# Reading a Protein Interface: A Two-Helix Minibinder on a DUF559 Domain

The surface covered by this binder has a greasy middle and a charged rim. The target is a DUF559 domain-containing protein from the Microgenomates group. Its strand residues Ile78, Ile80 and Pro81 lay beside Ile83 and Ile84 at the start of a helix, and that helix continued through His88, Glu91, Ala95, Glu98, Val99 and Lys102. On the other side, a loop offered Gly50, Leu51, Phe54 and Thr55, with Asp49 and Asp63 close by.

Target sequence: MGTYTFTEQARALYEALVRKGLMASPEHNDGHKRVDIAIIPAKIYIEIDGLQHFTDPKQIEADFSRDHHSDVGHFDTIRIPNIIIKNHLDEVVNAIAEVVAKRIQK

The binder was a minibinder of 78 residues. Its helices 1 and 3 faced the target, with Leu8 and Leu11 of helix 1 and Tyr62 and Phe65 of helix 3 resting on nonpolar target residues.

Starting binder sequence: SSPSEVILYLLDLIRKNARPQFKKGKFDFDKLEKDLKKYVKENYPDFSKSELDKLLKFVDDYVDFLKDYYEKEFKKNQ

Backbone model:
């Protein structure tokens, strides 16, 4: 089984979003937390699962809870496992583009 | 719905269904995979075979991700 770094998937997704014409910001810090990718005009955060190394059960629950904080600020967080980016990049990028288009154009 | 929109929905659905199992330390990955594949087949019958095959592959990949993540977290924290 090949070794696959989480940074490679984050870079691949970011570059594909930019190629699609989306205003993506990598490693965005909103003053409270860091997110892997943000598309600020559409109020979308993107987290790639596996960027954080968890060594205890509290961290597992924290990852599942972070989604709620982003939603309070009217940002929607899309959480994507790294293998999904590796194997389904085009579909993910198209889906994000559709959400962004709906939020910006309407 | 487009296949791309279904993938976003499935990302959220799978994560929400996995969360309680992580908390309890009990995972029936075979049941999760079976239930998700049944859901896809029943709810999107109008998709082409190619589109359905992509969604079923997506389910396989996500469940495999959960198995690997669970194994790493529980082996480290036992």
């Amino acid at each position: 089984m090949g070794t696959y770094t989480f940074t490679e998937q984050a870079r691949a997704l970011y570059e594909a979003l930019v190629r699609k014409g989306l205003m993506a910001s990598p490693e965005h810090n909103d003053g409270h937390k860091r997110v892997d990718i943000a598309i600020i005009p559409a109020k979308i955060y993107i987290e790639i699962d596996g960027l954080q190394h968890f060594t205890d059960p509290k961290q597992i629950e924290a990852d599942f809870s972070r989604d709620h904080h982003s939603d309070v600020g009217h940002f929607d967080t899309i959480r994507i496992p790294n293998i999904i980016i590796k194997n389904h990049l085009d579909e993910v990028v198209n889906a994000i583009a559709e959400v962004v288009a709906k939020r910006i154009q309407k | 719905s487009s296949p791309s929109e279904v993938i976003l929905y499935l990302l959220d659905l799978i994560r929400k269904n996995a969360r309680p199992q992580f908390k309890k330390g009990k995972f029936d990955f075979d049941k999760l995979e079976k239930d998700l594949k049944k859901y896809v087949k029943e709810n999107y019958p109008d998709f082409s075979k190619s589109e359905l095959d992509k969604l079923l592959k997506f389910v396989d990949d996500y469940v495999d991700f959960l198995k690997d993540y669970y194994e790493k977290e529980f082996k480290k924290n036992q």

Structures and outcomes alike were computed from modelled interfaces, not measured, so whether any of these designs really binds is unknown. Below, "the template" means the best design so far, and each variant was compared with it.

## 1. Phe58→Lys

This variant changed one residue in helix 3 of the binder, and by the model it was far less likely to bind. The template stayed as it was. Phe58 had packed against Ile84 and His88 of the target. With Lys58 the model settled on no reliable pose, so there were no new contacts to read. A likely reason is that a charged side chain replaced a nonpolar one beside Ile84, where it had little to gain.

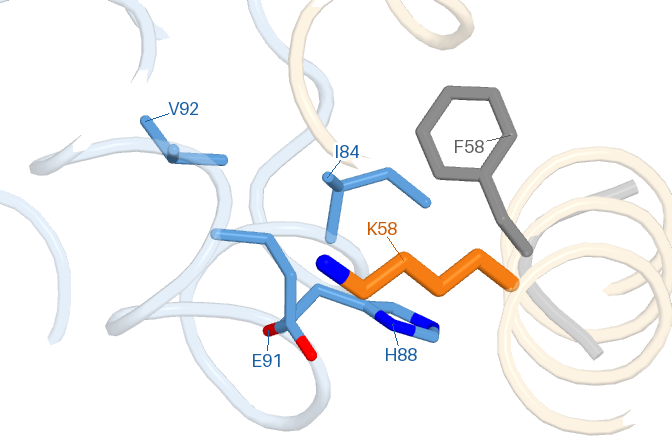
Phe58→Lys laid onto the earlier design's pose, with the old side chain in gray, the new one in orange, and target residues Ile84, His88, Glu91 and Val92 in blue. The close-ups each come from a single predicted structure, whose polar contacts are dashed; the text follows the consensus of the predictions, so the two can differ.

## 2. Glu5→Asp / Phe58→Leu

These two mutations, one in each target-facing helix, gave a variant that was superior by the score, and it became the new template. Glu5 had formed a salt bridge with the target's Lys102 while sitting near the like-charged Glu98. Asp5 kept the awkward neighbor but showed no salt bridge. Leu58 still packed on Ile84, though no longer on His88. Elsewhere, the binder's Leu11 now reached Ile84 and Lys54 packed on Glu91. The smaller nonpolar residue at 58 may have let the helices settle closer, but the two mutations came together and neither can be credited alone.

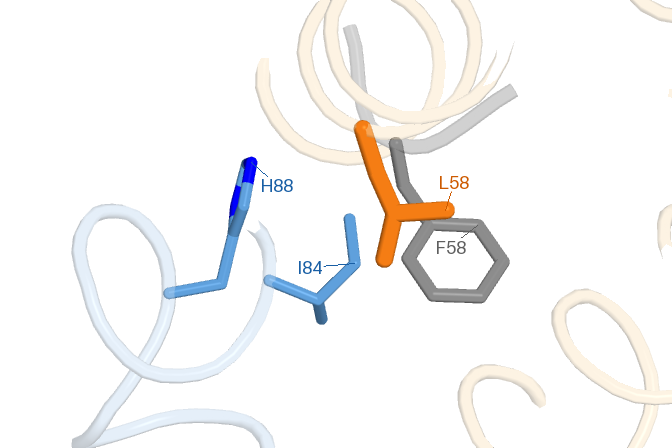
Phe58→Leu beside target residues Ile84 and His88.

## 3. Leu8→Ala / Arg15→Phe / Arg19→Pro

All three mutations fell in helix 1, and together they brought a large predicted loss. The template was retained. In it, Leu8 packed on Ile78 and Ala95, Arg15 lay against Phe54 with the like-charged Arg79 nearby, and Arg19 only brushed Phe54 and Ile60. None of these contacts could be followed into the variant, whose pose was not dependable. Proline tends to disrupt a helix and alanine offers far less surface than leucine, so either may have contributed, but the variant does not separate them.

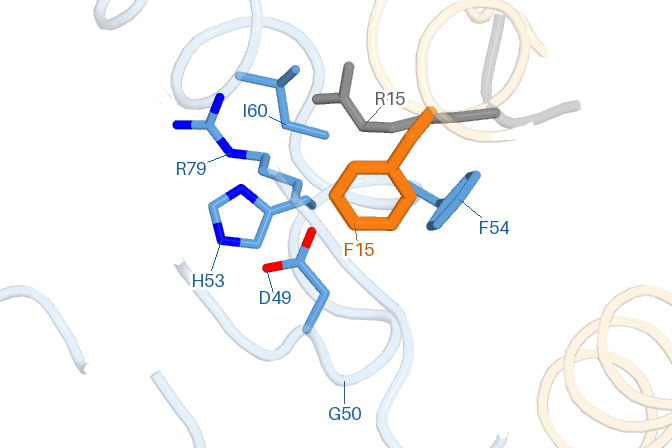
Arg15→Phe laid onto the earlier design's pose, near target residues Asp49, Gly50, His53, Phe54, Ile60 and Arg79.

## 4. Lys23→Arg

This mutation near the end of helix 1 left the prediction essentially unchanged, and the template was not replaced. Lys23 had no lasting contact with the target, and Arg23 made only a glancing one with Phe64. The swap kept the positive charge at a site that was hardly in use, which probably explains why so little changed.

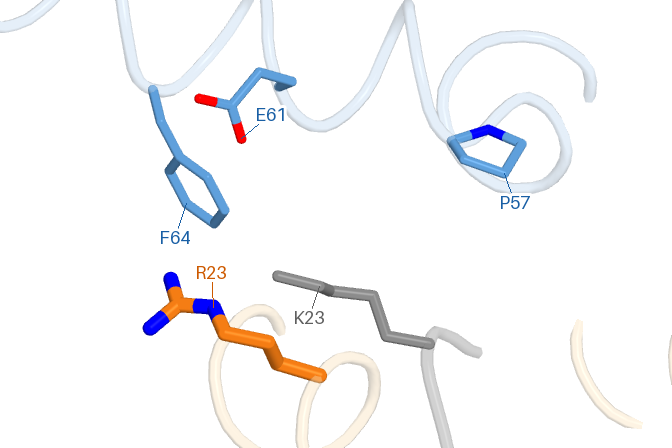
Lys23→Arg near target residues Pro57, Glu61 and Phe64.

## 5. Ala18→Gly / Tyr69→Ser

With one mutation in helix 1 and one in helix 3, this variant was far inferior by the score, and the template carried on unaltered. Ala18 had no steady contact with the target, whereas Tyr69 packed on Leu51 and Thr55 in the loop. The variant gave no trustworthy pose. Serine removed a large aromatic ring, and glycine usually makes a helix more flexible, so both are plausible sources of trouble. This result alone could not apportion the loss.

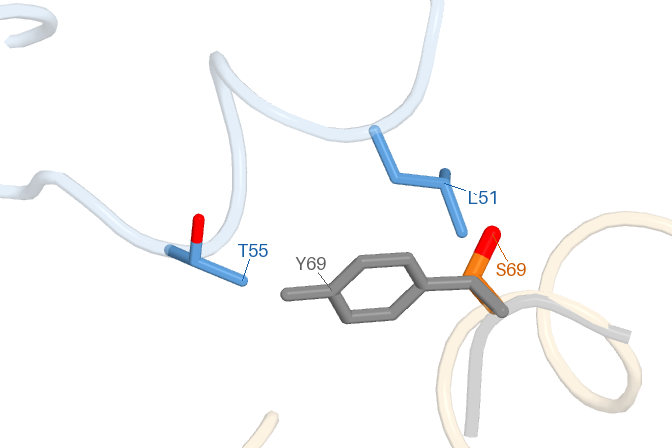
Tyr69→Ser laid onto the earlier design's pose, beside target residues Leu51 and Thr55.

## 6. Tyr69→Ser

Here the helix 3 mutation was made by itself, and the score barely moved. The template remained in place. Tyr69 had packed on Leu51 and Thr55; the much smaller Ser69 kept the contact with Leu51 but lost the one with Thr55. Leu8, in the other helix, also picked up packing on Ile96. The tyrosine ring was apparently not essential in this template. By inference, the large loss in the previous variant came from Ala18→Gly or from the pairing, not from Ser69 alone.

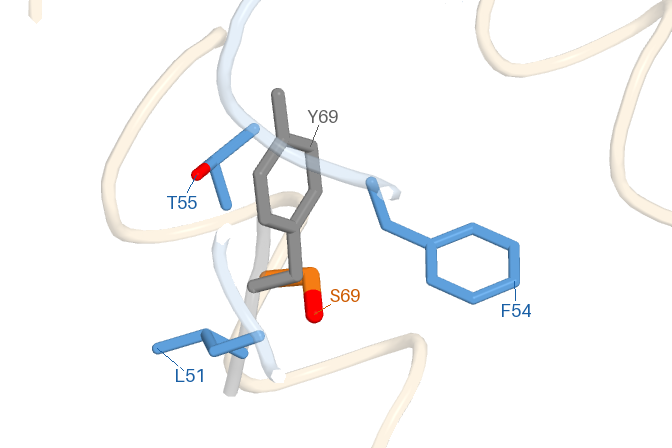
Tyr69→Ser near target residues Leu51, Phe54 and Thr55, with the old binder laid onto the new pose.

## 7. Leu11→Pro / Lys54→Tyr / Tyr69→Met

Predicted affinity decreased sharply for this triple variant, and the template was kept. Leu11 had packed on Ile80 and Ile84 from helix 1. Lys54, in helix 3, had paired its positive charge with Glu91, and Tyr69 had rested on Leu51 and Thr55. The model found no convincing arrangement for the new side chains. Proline in the middle of a helix is the most obvious suspect, and Tyr54 also gave up the charge that matched Glu91, but the blame cannot be divided.

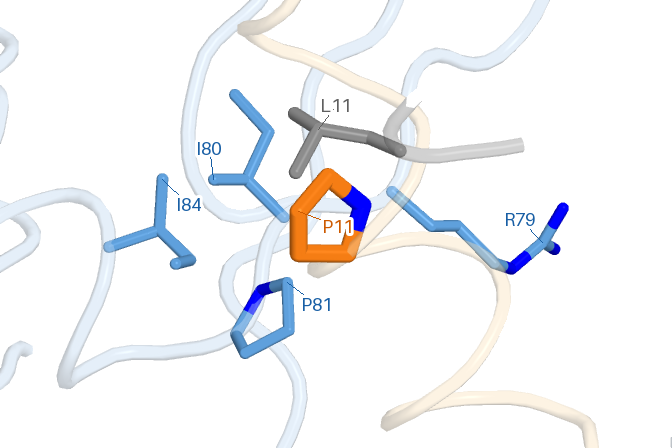
Leu11→Pro laid onto the earlier design's pose, near target residues Arg79, Ile80, Pro81 and Ile84.

## 8. Asp61→Tyr / Phe65→Leu

Both mutations lay in helix 3, and the variant was much less likely to bind, by the model. The template held. Asp61 had hydrogen-bonded to Asn87 and His88 and packed on Asn87. Phe65 had covered a broad patch: Gly50, Leu51, Phe54, Pro81 and Ile83. No confident set of contacts replaced these. Tyrosine lacks aspartate's charge, and leucine is smaller than phenylalanine, so each mutation could have weakened its own part of the interface.

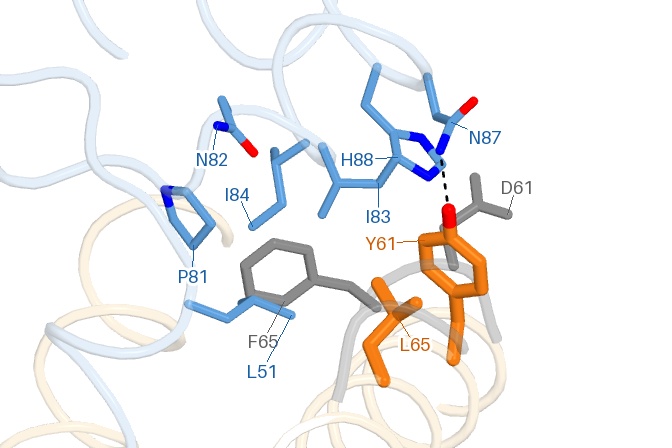
Asp61→Tyr and Phe65→Leu near target residues Leu51, Pro81, Asn82, Ile83, Ile84, Asn87 and His88.

## 9. Lys23→Gln / Leu58→Arg / Leu66→Phe

This variant combined a mutation in helix 1 with two in helix 3 and scored far below the template, which therefore stood. Lys23 had no steady contact, Leu58 packed on Ile84, and Leu66 packed on Phe54. The predicted pose was too uncertain to show what the replacements did. Arg58 placed a charge beside Ile84, as Lys58 had in the first variant, and that may be part of the explanation. The bulkier Phe66 could also have mattered.

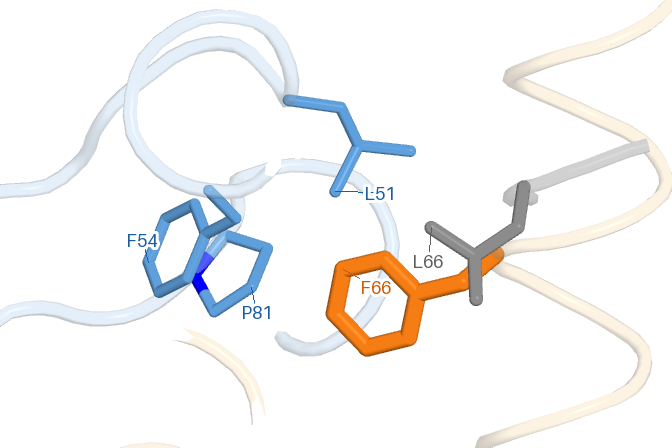
Leu66→Phe near target residues Leu51, Phe54 and Pro81.

## 10. Leu8→Met / Leu66→Met

One leucine in each helix became methionine, and the result was a large predicted loss, so the template was unchanged. Met8 kept its packing on Ile78 and Ala95 and even added Val99, while Ile7 gained Ala95. Against that, Met66 lost the steady contact that Leu66 had made with Phe54, and Asp61 no longer packed on Asn87. Losing the Phe54 contact fits the direction of the result, but the contacts do not account for its size.

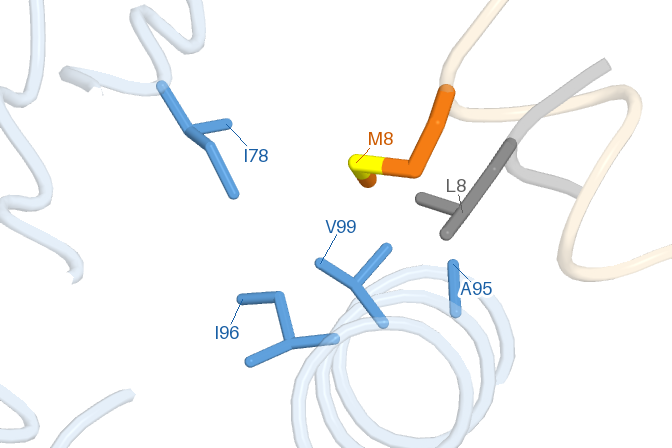
Leu8→Met near target residues Ile78, Ala95, Ile96 and Val99.

## 11. Ile7→Val / Leu11→Glu

These two helix 1 mutations made the variant far inferior by the score, and the template continued. Ile7 had packed on Glu91, and Leu11 on Ile80 and Ile84. No reliable pose emerged. Valine is only slightly smaller than isoleucine, whereas Glu11 put a negative charge against two isoleucines, so the second mutation looks the more disruptive. That remains an inference, since the two were not tried apart.

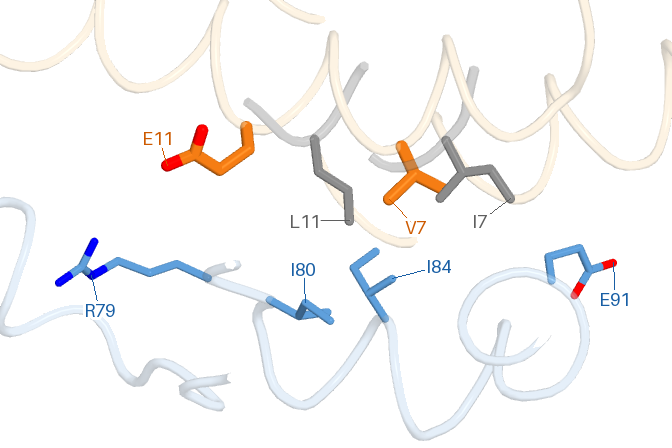
Leu11→Glu and Ile7→Val laid onto the earlier design's pose, near target residues Arg79, Ile80, Ile84 and Glu91.

## 12. Leu58→Ile / Leu66→Ala

This pair in helix 3 was inferior to the template, though not drastically, and was not adopted. Leu58 had packed on Ile84; Ile58 packed on His88 instead. Ala66 lost the steady contact with Phe54 that Leu66 had made. Ser4 gained a hydrogen bond to Glu98, while Asp61 stopped packing on Asn87. Alanine was probably too short to fill the space near Phe54, but the shift at position 58 may have contributed as well.

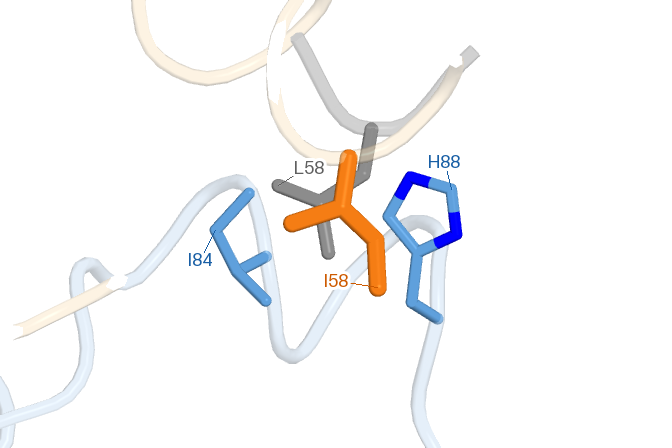
Leu58→Ile near target residues Ile84 and His88.

## 13. Lys16→Arg / Pro20→Met / Asp68→Glu

Two mutations in helix 1 and one in helix 3 brought a predicted gain, and this variant became the template. Positions 16 and 20 touched nothing on the target, before or after. Asp68 had also been idle, but Glu68 packed on Leu51, perhaps because its side chain is longer. Ser4 now hydrogen-bonded to Glu98, and Arg15 formed a salt bridge with Asp49. Those contacts fit the improvement, but which mutation produced it is unresolved.

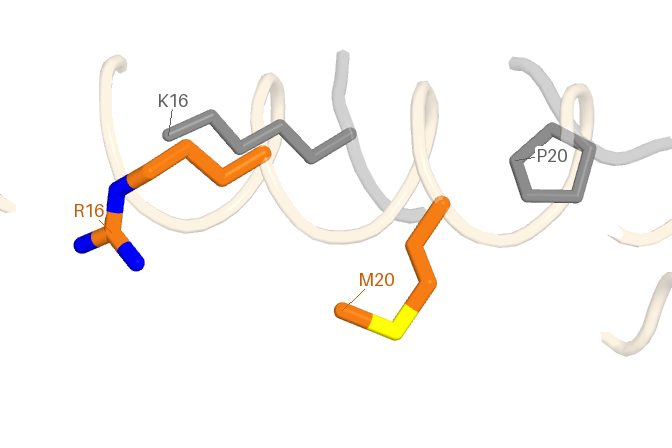
Lys16→Arg and Pro20→Met, with no target residue close enough to be drawn.

## 14. Leu8→Glu / Leu66→Tyr

Changing these two leucines, one in each helix, cut the predicted affinity heavily, and the template was preserved. Leu8 had packed on Ala95 and Leu66 on Phe54. Neither contact could be traced in the variant, for want of a dependable pose. Glu8 introduced a negative charge where a nonpolar side chain had met a nonpolar neighbor, a plausible cause of harm. Tyr66 was larger and more polar than leucine, and its share is unknown.

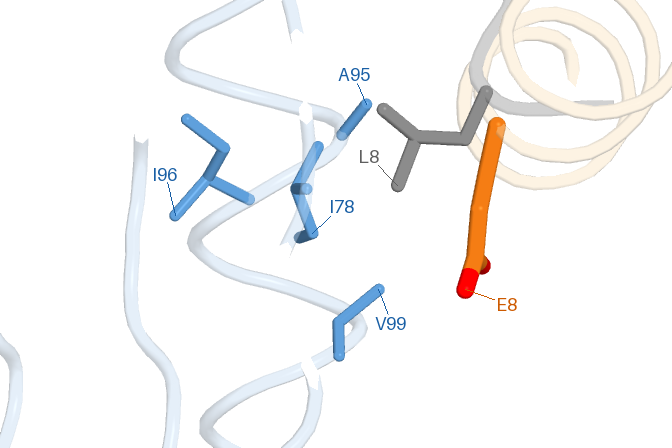
Leu8→Glu near target residues Ile78, Ala95, Ile96 and Val99.

## 15. Pro3→Phe

This single mutation at the start of helix 1 made the binder superior by the score, and it was carried forward as the template. Pro3 had no steady contact with the target, whereas Phe3 packed on Glu91. Ile7 also gained packing on Ala95, and Glu73 on Leu51, while Leu58 lost its contact with Ile84. The large aromatic side chain probably helped by covering surface that proline had left unused.

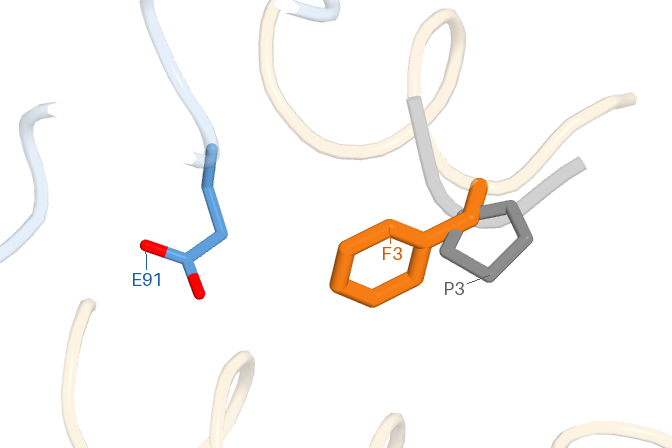
Pro3→Phe beside target residue Glu91.

## 16. Leu66→Asn

Made alone in helix 3, this mutation gave a variant that was less likely to bind, by the model, and the template stayed. Leu66 had packed on Phe54; Asn66 scarcely met it. Arg19 gained Phe64 and Leu58 regained Ile84, but Leu8 lost Val99, Arg15 lost its salt bridge with Asp63, and Tyr69 lost its hydrogen bond to Thr55. A polar side chain was probably a poor partner for the aromatic Phe54.

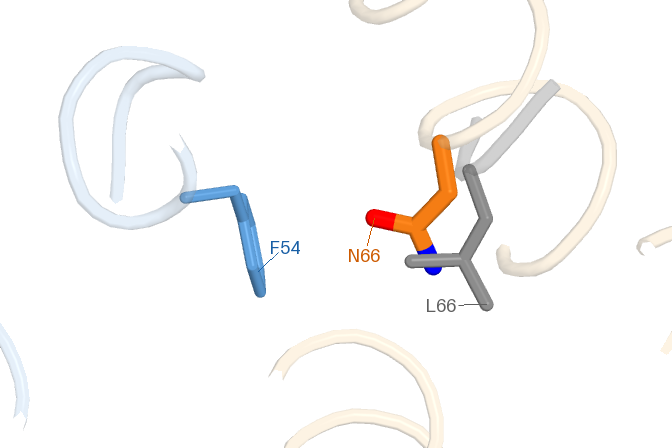
Leu66→Asn beside target residue Phe54.

## The best design and what the target wants

The best design overall was the Pro3→Phe variant, which also carried Glu5→Asp, Lys16→Arg, Pro20→Met, Phe58→Leu and Asp68→Glu. It was far superior to the starting binder by the score.

Final binder sequence: SSFSDVILYLLDLIRRNARMQFKKGKFDFDKLEKDLKKYVKENYPDFSKSELDKLLKLVDDYVDFLKEYYEKEFKKNQ

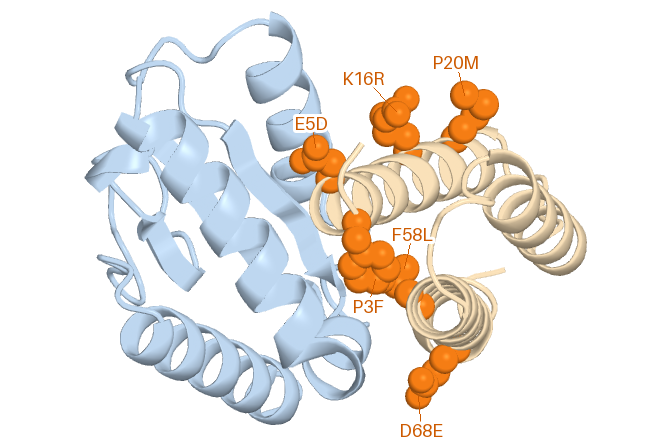
The whole final complex, with the target in pale blue, the binder in pale orange, and the side chains that differ from the start shown as orange spheres.

For the greasy middle of this target, the predictions favored nonpolar side chains at binder positions 8, 11 and 65. Leucine held the first two, against Ala95 and Val99 and against Ile80 and Ile84, and phenylalanine held the third, across Leu51, Phe54, Pro81 and Ile83. Every replacement tried at these positions coincided with a large predicted loss, though always alongside another mutation. Leucine also looked best at 66, against Phe54: asparagine alone was worse, and the variants with phenylalanine, methionine, alanine or tyrosine there also fell short, in combinations.

Position 58 favored a nonpolar residue over a positive charge. Lysine alone was far worse, and arginine failed in company. Leucine arrived in an improved pair, yet in the final model it made no listed contact, so its direct role is uncertain.

Around the rim, the final model matched charges: Asp5 with Lys102, Arg15 with Asp49 and Asp63, Arg19 with Asp63, and Lys54 with Glu91. Asp61 hydrogen-bonded to Asn87 and His88. These pairings are sensible to keep, but none was tested by a mutation on its own. Phenylalanine at position 3 has firmer support, having brought a predicted gain alone.

Some positions were forgiving. Lys23→Arg changed little, and so did Tyr69→Ser in an earlier template. What the predictions advise against is charge in the greasy middle, a polar residue facing Phe54 and, more tentatively, proline or glycine within helix 1.